# A nanobody against an FMN reductase-like domain

How does a binder grip a surface where greasy side chains lie among charges and glycine-rich loops? Covering nonpolar surface is favorable, but any polar group stripped of water needs a new partner. That is the problem posed by this site on an NADPH-dependent FMN reductase-like domain-containing protein from Hoyosellaceae. Every structure and binding outcome here is predicted, not measured.

Target: MTDSLTVTRVGGMTGEILFIIGSTRPVRVGDQLADEIIRLVEGEGGPGIVVADLKEINLPLLDEPKMPALGQYTHDHTIKWSEMVVGASAVVVLTPEYNWGYPASVKNAIDYLYKEWADKPCLVISYGGGGGKHSYDQLRHVLGRVKTRLVDAPVNLVLKGEYGDDDRLRDPASVIAAHKADIVTAWEQLRSLIDAADD

Starting nanobody: EVQLVESGGGLVQPGGSLRLSCVGSGRNFNTYLVGWYRQAPGQEPEFLARITGFGETEYADSVKGRFTISRDLAKSTVYLQMDYLKPEDTAVYYCNALRRWKNTEAWGQGTQVTVSS

Co-folded model of the target and the binder:
């Protein structure tokens, strides 16, 4: 099931949206949340979603010799990452909050590229004990500076009280159900941004 | 607005090969689902192959193993490599760009492929 790009196909055979799981810790909940968000938004005839799990993609700390703005990439992992972002009609970033911000893995994935982000429809979904609002705000600032087109409707998944003894979520479906209205609203705005980008 | 131009058609002997190109213009062509279809006179159009912006592919059973679809994102181009061509492959070949969930669809003008026996 694992491939060299660590990409998991979800939904139909054709993918349109790149869904990034930002967490890379050995025990995490981002994969559980991603599964349930994707189930929610892939209703009848919804867009195909390709999951980009940063834990499995495992980009080294930025190792390109030239600044990303020049587009002169030399490493295969950079070229493949660039191609994933270029081919996506939209990007979703699912991020925890670590130490009052978003994870280093997410910043690193963003830092590898530059022109690929411009005008890209993008939705940030944060999570944490109180919803990960600091991570959300900071990540939106960074993505705004690289000129993504950000969904404004917030999605901040509150996880306080939801963990089991194994540090995993007991019932990730119920967490997503509790935020359904926010997720659906944000998803509809993402679709609108994709429509506008097709102009 | 996505616009598509096919090229690479022509006359080829049975057993020969051709590579068709579909060049997309317009914003975000690289994010569209792109497919190849063919139509012989008096026939319904036949799906051949499709490729996503992520490189996922699907093939019709009739061409699987002989045709290969590929995509060069830097050139905004989708290719159809056709090997071991037969007279029954004679048709006009069209590329198509689709945003599946919106039903937004664009077609090229077509390129003639003739396989003479």
């Amino acid at each position: 099931m694992t491939d060299s790009l660590t990409v998991t196909r979800v939904g139909g055979m054709t993918g349109e949206i790149l869904f990034i799981i930002g967490s890379t810790r050995p025990v995490r909940v981002g994969d559980q949340l991603a599964d349930e968000i994707i189930r929610l938004v892939e209703g009848e005839g919804g867009p195909g979603i390709v999951v980009a799990d940063l834990k499995e993609i495992n980009l080294p700390l930025l190792d390109e010799p030239k600044m990303p703005a020049l587009g002169q990439y030399t490493h295969d992992h950079t070229i493949k990452w660039s191609e994933m972002v270029v081919g996506a009609s939209a990007v979703v970033v699912l991020t925890p909050e670590y130490n009052w911000g978003y994870p280093a893995s997410v910043k690193n994935a963003i830092d590898y590229l530059y022109k690929e982000w411009a005008d890209k429809p993008c939705l940030v979904i944060s999570y944490g004990g109180g919803g990960g609002k600091h991570s959300y705000d900071q990540l939106r600032h960074v993505l705004g500076r690289v000129k993504t087109r950000l969904v404004d409707a917030p999605v901040n998944l509150v996880l306080k009280g939801e963990y089991g003894d194994d540090d995993r979520l007991r019932d990730p479906a119920s967490v997503i159900a509790a935020h359904k209205a926010d997720i659906v609203t944000a998803w509809e705005q993402l679709r609108s941004l994709i429509d506008a980008a097709d102009d | 607005e996505v616009q598509l131009v096919e090229s690479g058609g022509g006359l080829v002997q049975p057993g020969g090969s051709l590579r068709l190109s579909c060049v997309g213009s317009g914003r975000n062509f690289n994010t569209y689902l792109v497919g190849w279809y063919r139509q012989a006179p008096g026939q319904e159009p036949e799906f051949l192959a499709r490729i996503t912006g992520f490189g996922e592919t699907e093939y019709a059973d009739s061409v699987k193993g002989r045709f290969t679809i590929s995509r060069d994102l830097a050139k905004s181009t989708v290719y159809l490599q056709m090997d071991y061509l037969k007279p029954e492959d004679t048709a006009v070949y069209y590329c198509n760009a689709l945003r599946r969930w919106k039903n937004t669809e664009a077609w090229g003008q077509g390129t003639q492929v003739t396989v003479s026996s």

Numbering runs sequentially along each chain, without an antibody scheme. Each variant is built on the running best and compared with it, and all replacements are in the binder.

## The CDR2 and CDR3 contacts

The first variant is E56Q/W101H. Binder Glu56, in CDR2, forms a salt bridge with target Arg9 and a hydrogen bond to the Gly15 backbone. Trp101, in CDR3, rests against target Pro47, Arg191 and Ile194. Together, the replacements greatly worsen predicted binding. Gln56 only grazes the target, while His101 keeps Ile194 and hydrogen-bonds to Asp195 but loses Pro47 and Arg191. This variant alone cannot separate their effects.

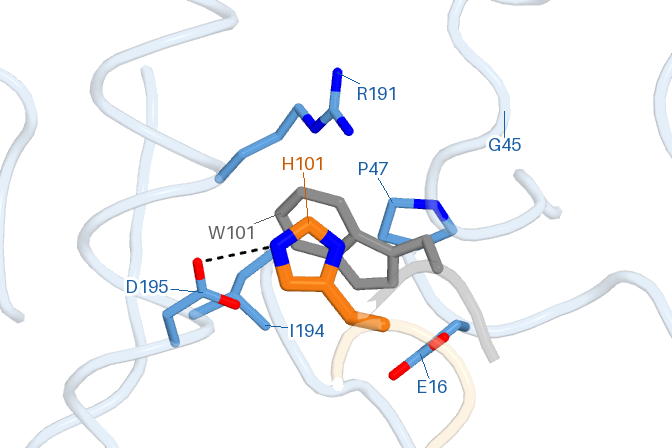
W101H near target Pro47, Arg191 and Ile194, with the old side chain gray, the new one orange and target residues blue. Dashes in these pictures mark polar contacts in a single prediction; the text follows the consensus of the predictions, so the two can differ.

W101E puts a carboxylate in place of the same tryptophan. What it does is sharply reduce predicted binding, leaving no reliable docked arrangement. Glutamate probably covers the nonpolar patch poorly, and it would bring negative charge near target Asp195.

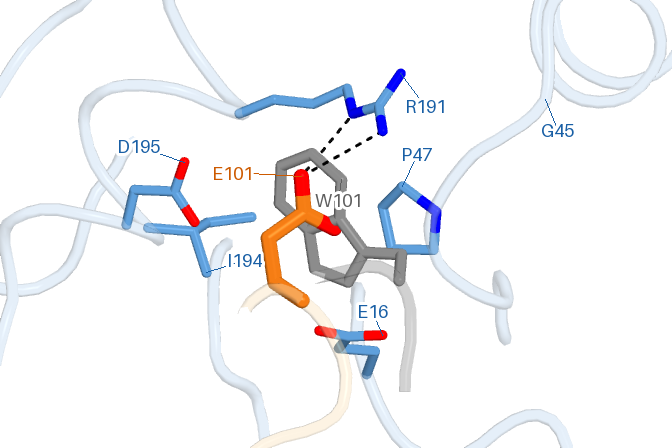
W101E with target Pro47, Arg191, Ile194 and Asp195.

Next, E56Q alone removes the charge that pairs with target Arg9. Predicted affinity is higher, and this becomes the running best. Gln56 gives up the salt bridge but keeps the Gly15 hydrogen bond, perhaps because a neutral amide is easier to accommodate against backbone. The result also points to W101H as the likely liability in the first variant.

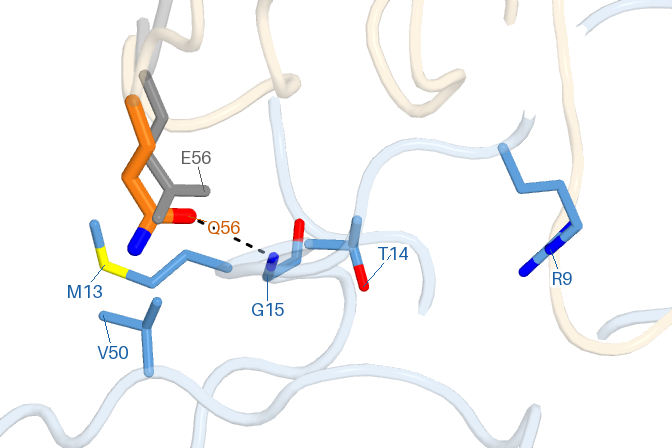
E56Q with target Arg9, Thr14 and Gly15.

G53Y/F54I alters neighboring CDR2 residues. Gly53 skims target Glu83 and Gly87, while Phe54 nestles among Gly15, Glu16, Ile17, Leu18, Val50, Met84, Gly87 and Ala88. Predicted binding is far worse, with no dependable pose. Tyrosine may crowd the helix, or isoleucine may fill the ring's pocket badly; the two cannot be told apart here.

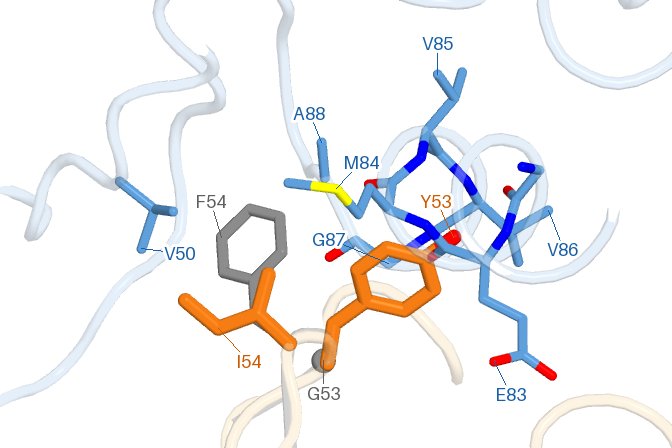
G53Y/F54I laid onto the earlier design's pose, near target Val50, Met84 and Gly87.

T52S trims a methyl group from a CDR2 residue lying against target Thr14. It improves predicted binding and is carried forward. Ser52 only brushes Thr14 and Gly15, but Gln56 now settles against Thr14, and binder Lys102 gains a salt bridge with target Asp195. The smaller residue may let its neighbors seat better.

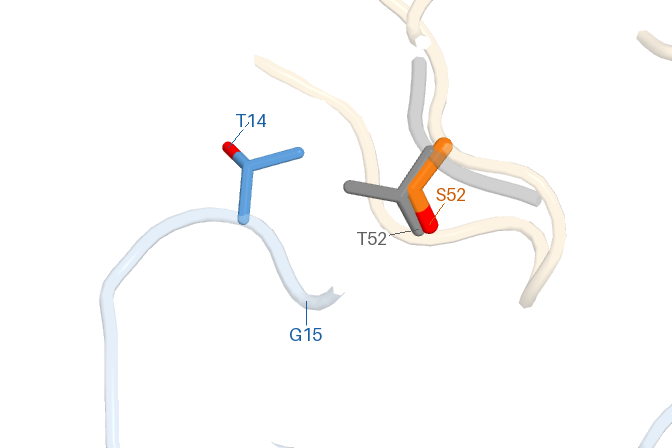
T52S beside target Thr14 and Gly15.

## The charged rim and the Thr14–Glu16 loop

R27K/R99N replaces two arginines. In the running best, Arg27 in CDR1 has no persistent contact, while Arg99 in CDR3 pairs with target Asp198. Predicted affinity is lower. Lys27 gains a salt bridge with target Asp119, but Asn99 hardly reaches the surface, and Lys102 loses its bridge to Asp195. Weaker pairing with the acidic helix plausibly outweighs the gain, though neither replacement is tested alone.

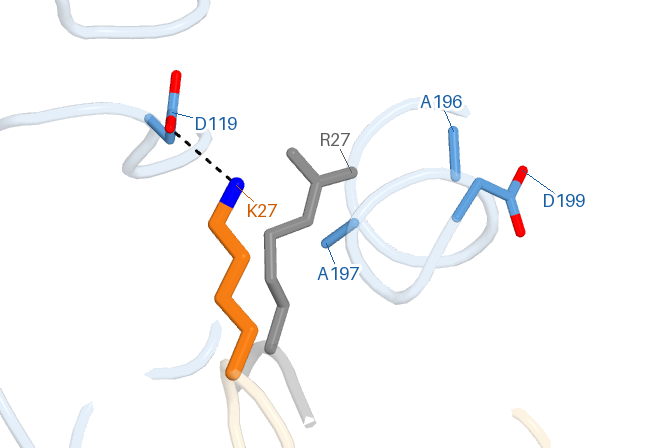
R27K near target Asp119.

Consider Q56R, which swaps the glutamine lying on target Thr14 and bonding to Gly15 for a longer, positive side chain. It worsens predicted binding. Arg56 reaches instead to target Val7, packing there and hydrogen-bonding to its backbone. That new attachment apparently does not repay leaving the original loop.

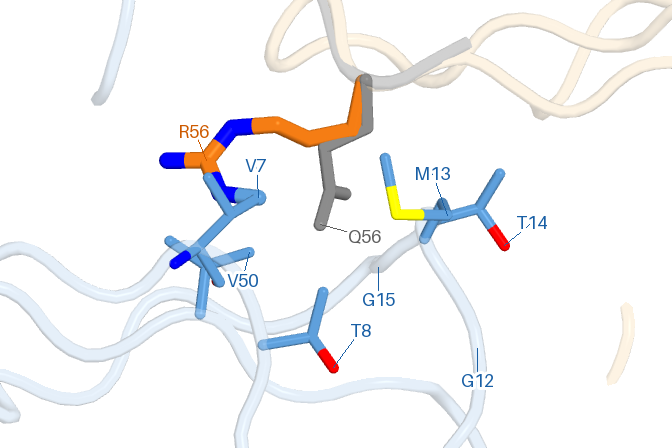
Q56R with target Val7, Thr14 and Gly15.

L98F/R100T changes CDR3, where Leu98 now just grazes target Glu16, and Arg100 grazes Thr14 and Glu16. The pair boosts predicted binding and joins the running best. Phe98 remains peripheral, but Thr100 packs against Glu16 and hydrogen-bonds to it through both backbone and side chain. Binder Glu58 also gains a hydrogen bond to the target Gly12 backbone, and framework Phe47 meets Val10. The contacts suggest that a short hydroxyl side chain suits this spot, but Phe98 may contribute too.

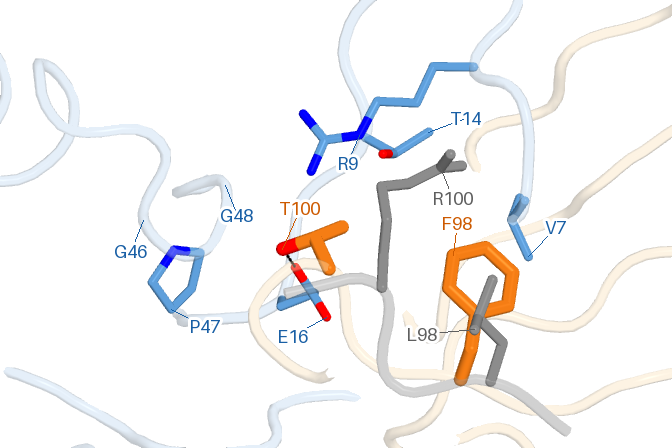
L98F/R100T near target Thr14, Glu16 and Gly46.

## CDR1 and the flanks of CDR2

N30H puts a ring in place of the CDR1 asparagine resting on target Val86. Predicted affinity is lower. His30 makes only glancing contact with Val86 and Gly87, so the ring probably fits this helix end less well.

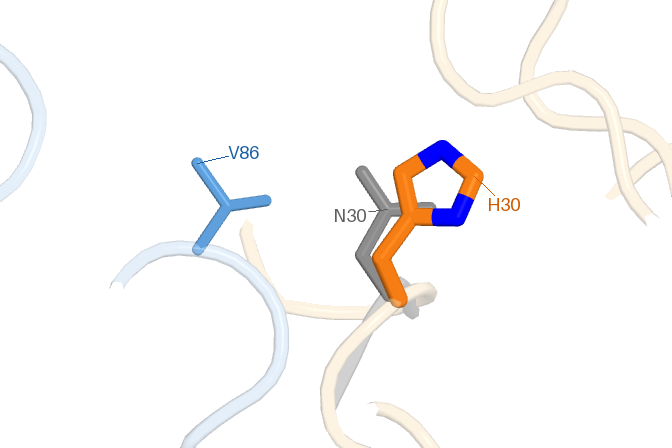
N30H beside target Val86.

Consider T31I, at a threonine lying across target Gly87, Ala88 and Ser89. It greatly worsens predicted binding, and no convincing pose emerges. A larger, wholly nonpolar side chain may be a poor match for this backbone-rich surface.

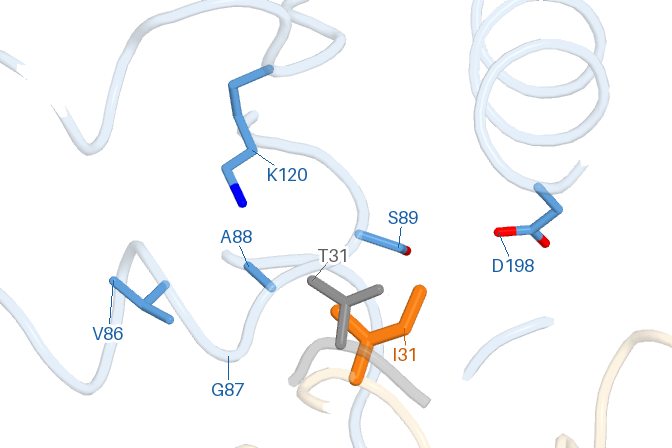
T31I near target Gly87, Ala88 and Ser89.

Q56S shortens the glutamine that contacts target Thr14 and Gly15. What it does is reduce predicted binding. Ser56 loses both contacts and merely brushes Met13, presumably lacking the reach to bond with the Gly15 backbone.

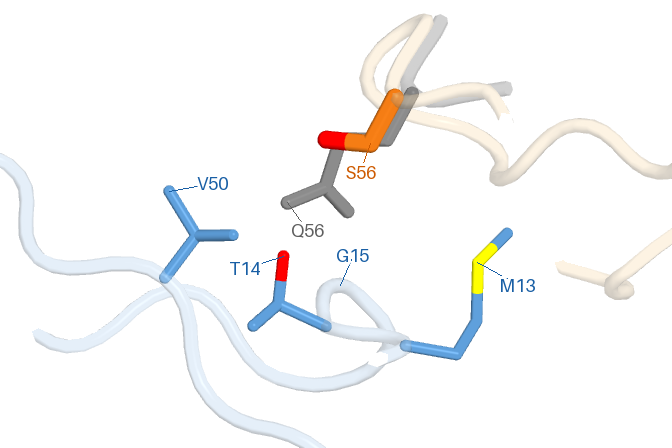
Q56S with target Met13, Thr14 and Gly15.

N28R replaces a CDR1 asparagine that hydrogen-bonds to the backbone of target Ala197. Predicted affinity is similar, so the running best stands. Arg28 forms a salt bridge with Asp198, bonds to the Ser89 backbone and packs against Pro121 and Ala197. However, it also approaches the positive Lys120, which may cancel the benefit.

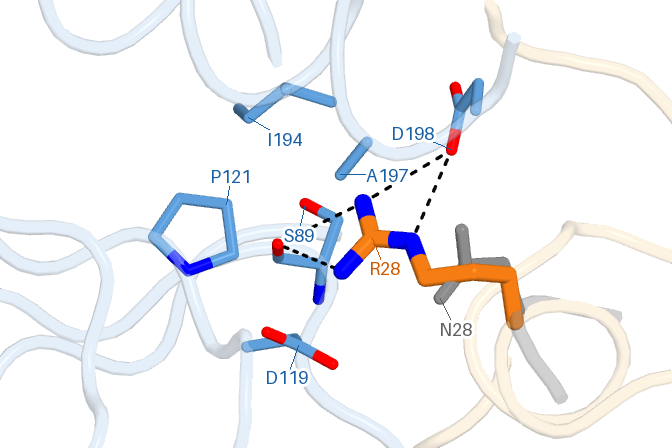
N28R with target Ser89, Pro121, Ala197 and Asp198.

Consider T31H/E105M, which changes the threonine on target Gly87 through Ser89 and a CDR3 glutamate just touching Val7. It worsens predicted binding. His31 preserves the packing and adds hydrogen bonds to Ser89, while Met105 finds no lasting partner. These local contacts do not explain the decline, and either replacement could be responsible.

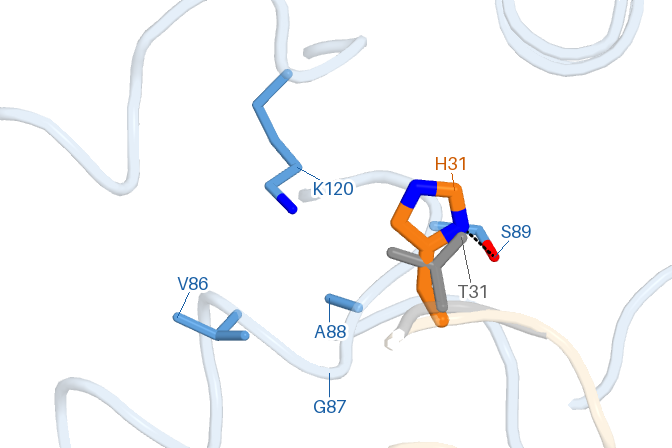
T31H with target Gly87, Ala88 and Ser89.

Y59L replaces a CDR2 tyrosine that only skims target Val10. It leaves predicted binding about as it was and is not kept. Leu59 makes no stable contact, consistent with a peripheral position. Binder Glu58 loses its hold on target Gly12 and Thr14 here, as in every variant from N30H to this one, so that loss alone does not account for the declines.

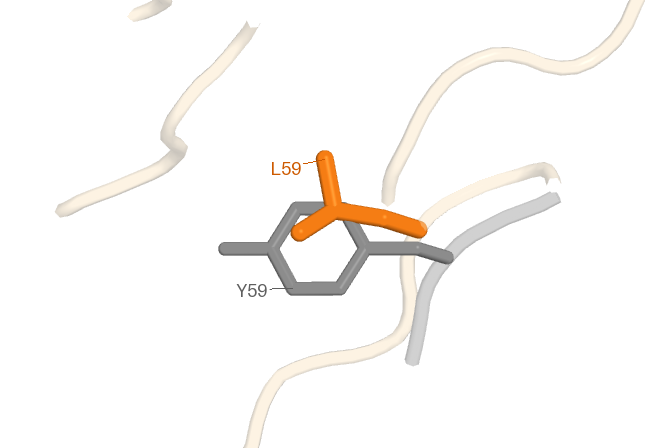
Y59L, with no target residue close enough to be drawn.

F54E substitutes an acid for the ring enclosed by target Ile17, Leu18, Val50, Met84 and their neighbors. Predicted affinity is far lower, and no trustworthy pose is found. Burying a carboxylate in this largely nonpolar pocket, beside target Glu16, is probably costly.

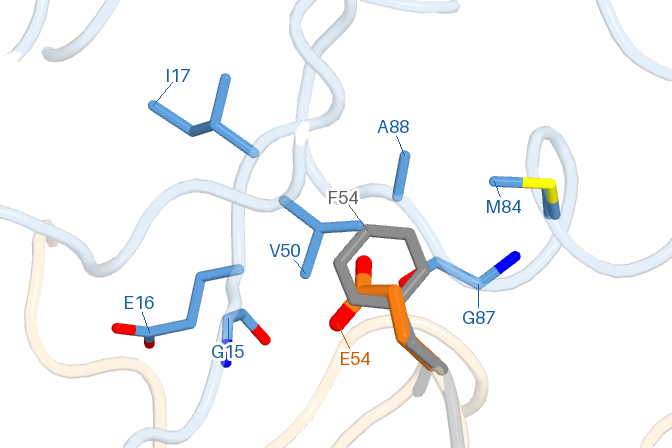
F54E laid onto the earlier design's pose, near target Glu16, Ile17, Val50 and Met84.

## The whole interface

The best design overall carries T52S/E56Q/L98F/R100T. Its predicted binding is far better than that of the starting nanobody, and its interface is modelled with confidence.

Final nanobody: EVQLVESGGGLVQPGGSLRLSCVGSGRNFNTYLVGWYRQAPGQEPEFLARISGFGQTEYADSVKGRFTISRDLAKSTVYLQMDYLKPEDTAVYYCNAFRTWKNTEAWGQGTQVTVSS

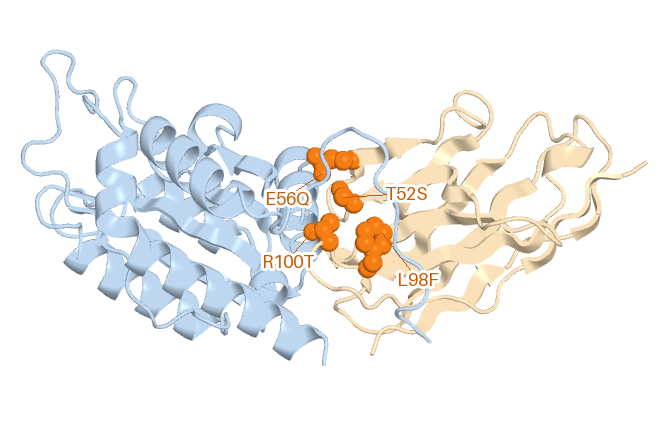
The final complex, with the target pale blue, the binder pale orange and side chains that differ from the start as orange spheres.

The predictions favor two aromatic anchors: binder Phe54 in the pocket around target Val50 and Met84, and Trp101 against Pro47 and Ile194. Along the target loop from Thr14 to Glu16, they favor neutral polar residues of the right length: a small Ser52, a Gln56 that reaches the Gly15 backbone, and Thr100 on Glu16, tested only alongside Phe98. The favored design also keeps positive Arg99 and Lys102 facing target Asp195 and Asp198, and compact, polar Asn30 and Thr31 against Val86 through Ser89.

Binder positions 28 and 59 look more tolerant. The replacements to avoid, on these predictions, are acids at either anchor, arginine or serine at 56, histidine at 30 and isoleucine at 31. A new salt bridge is not enough reason to keep a replacement, since fit to the surrounding surface appears to matter more.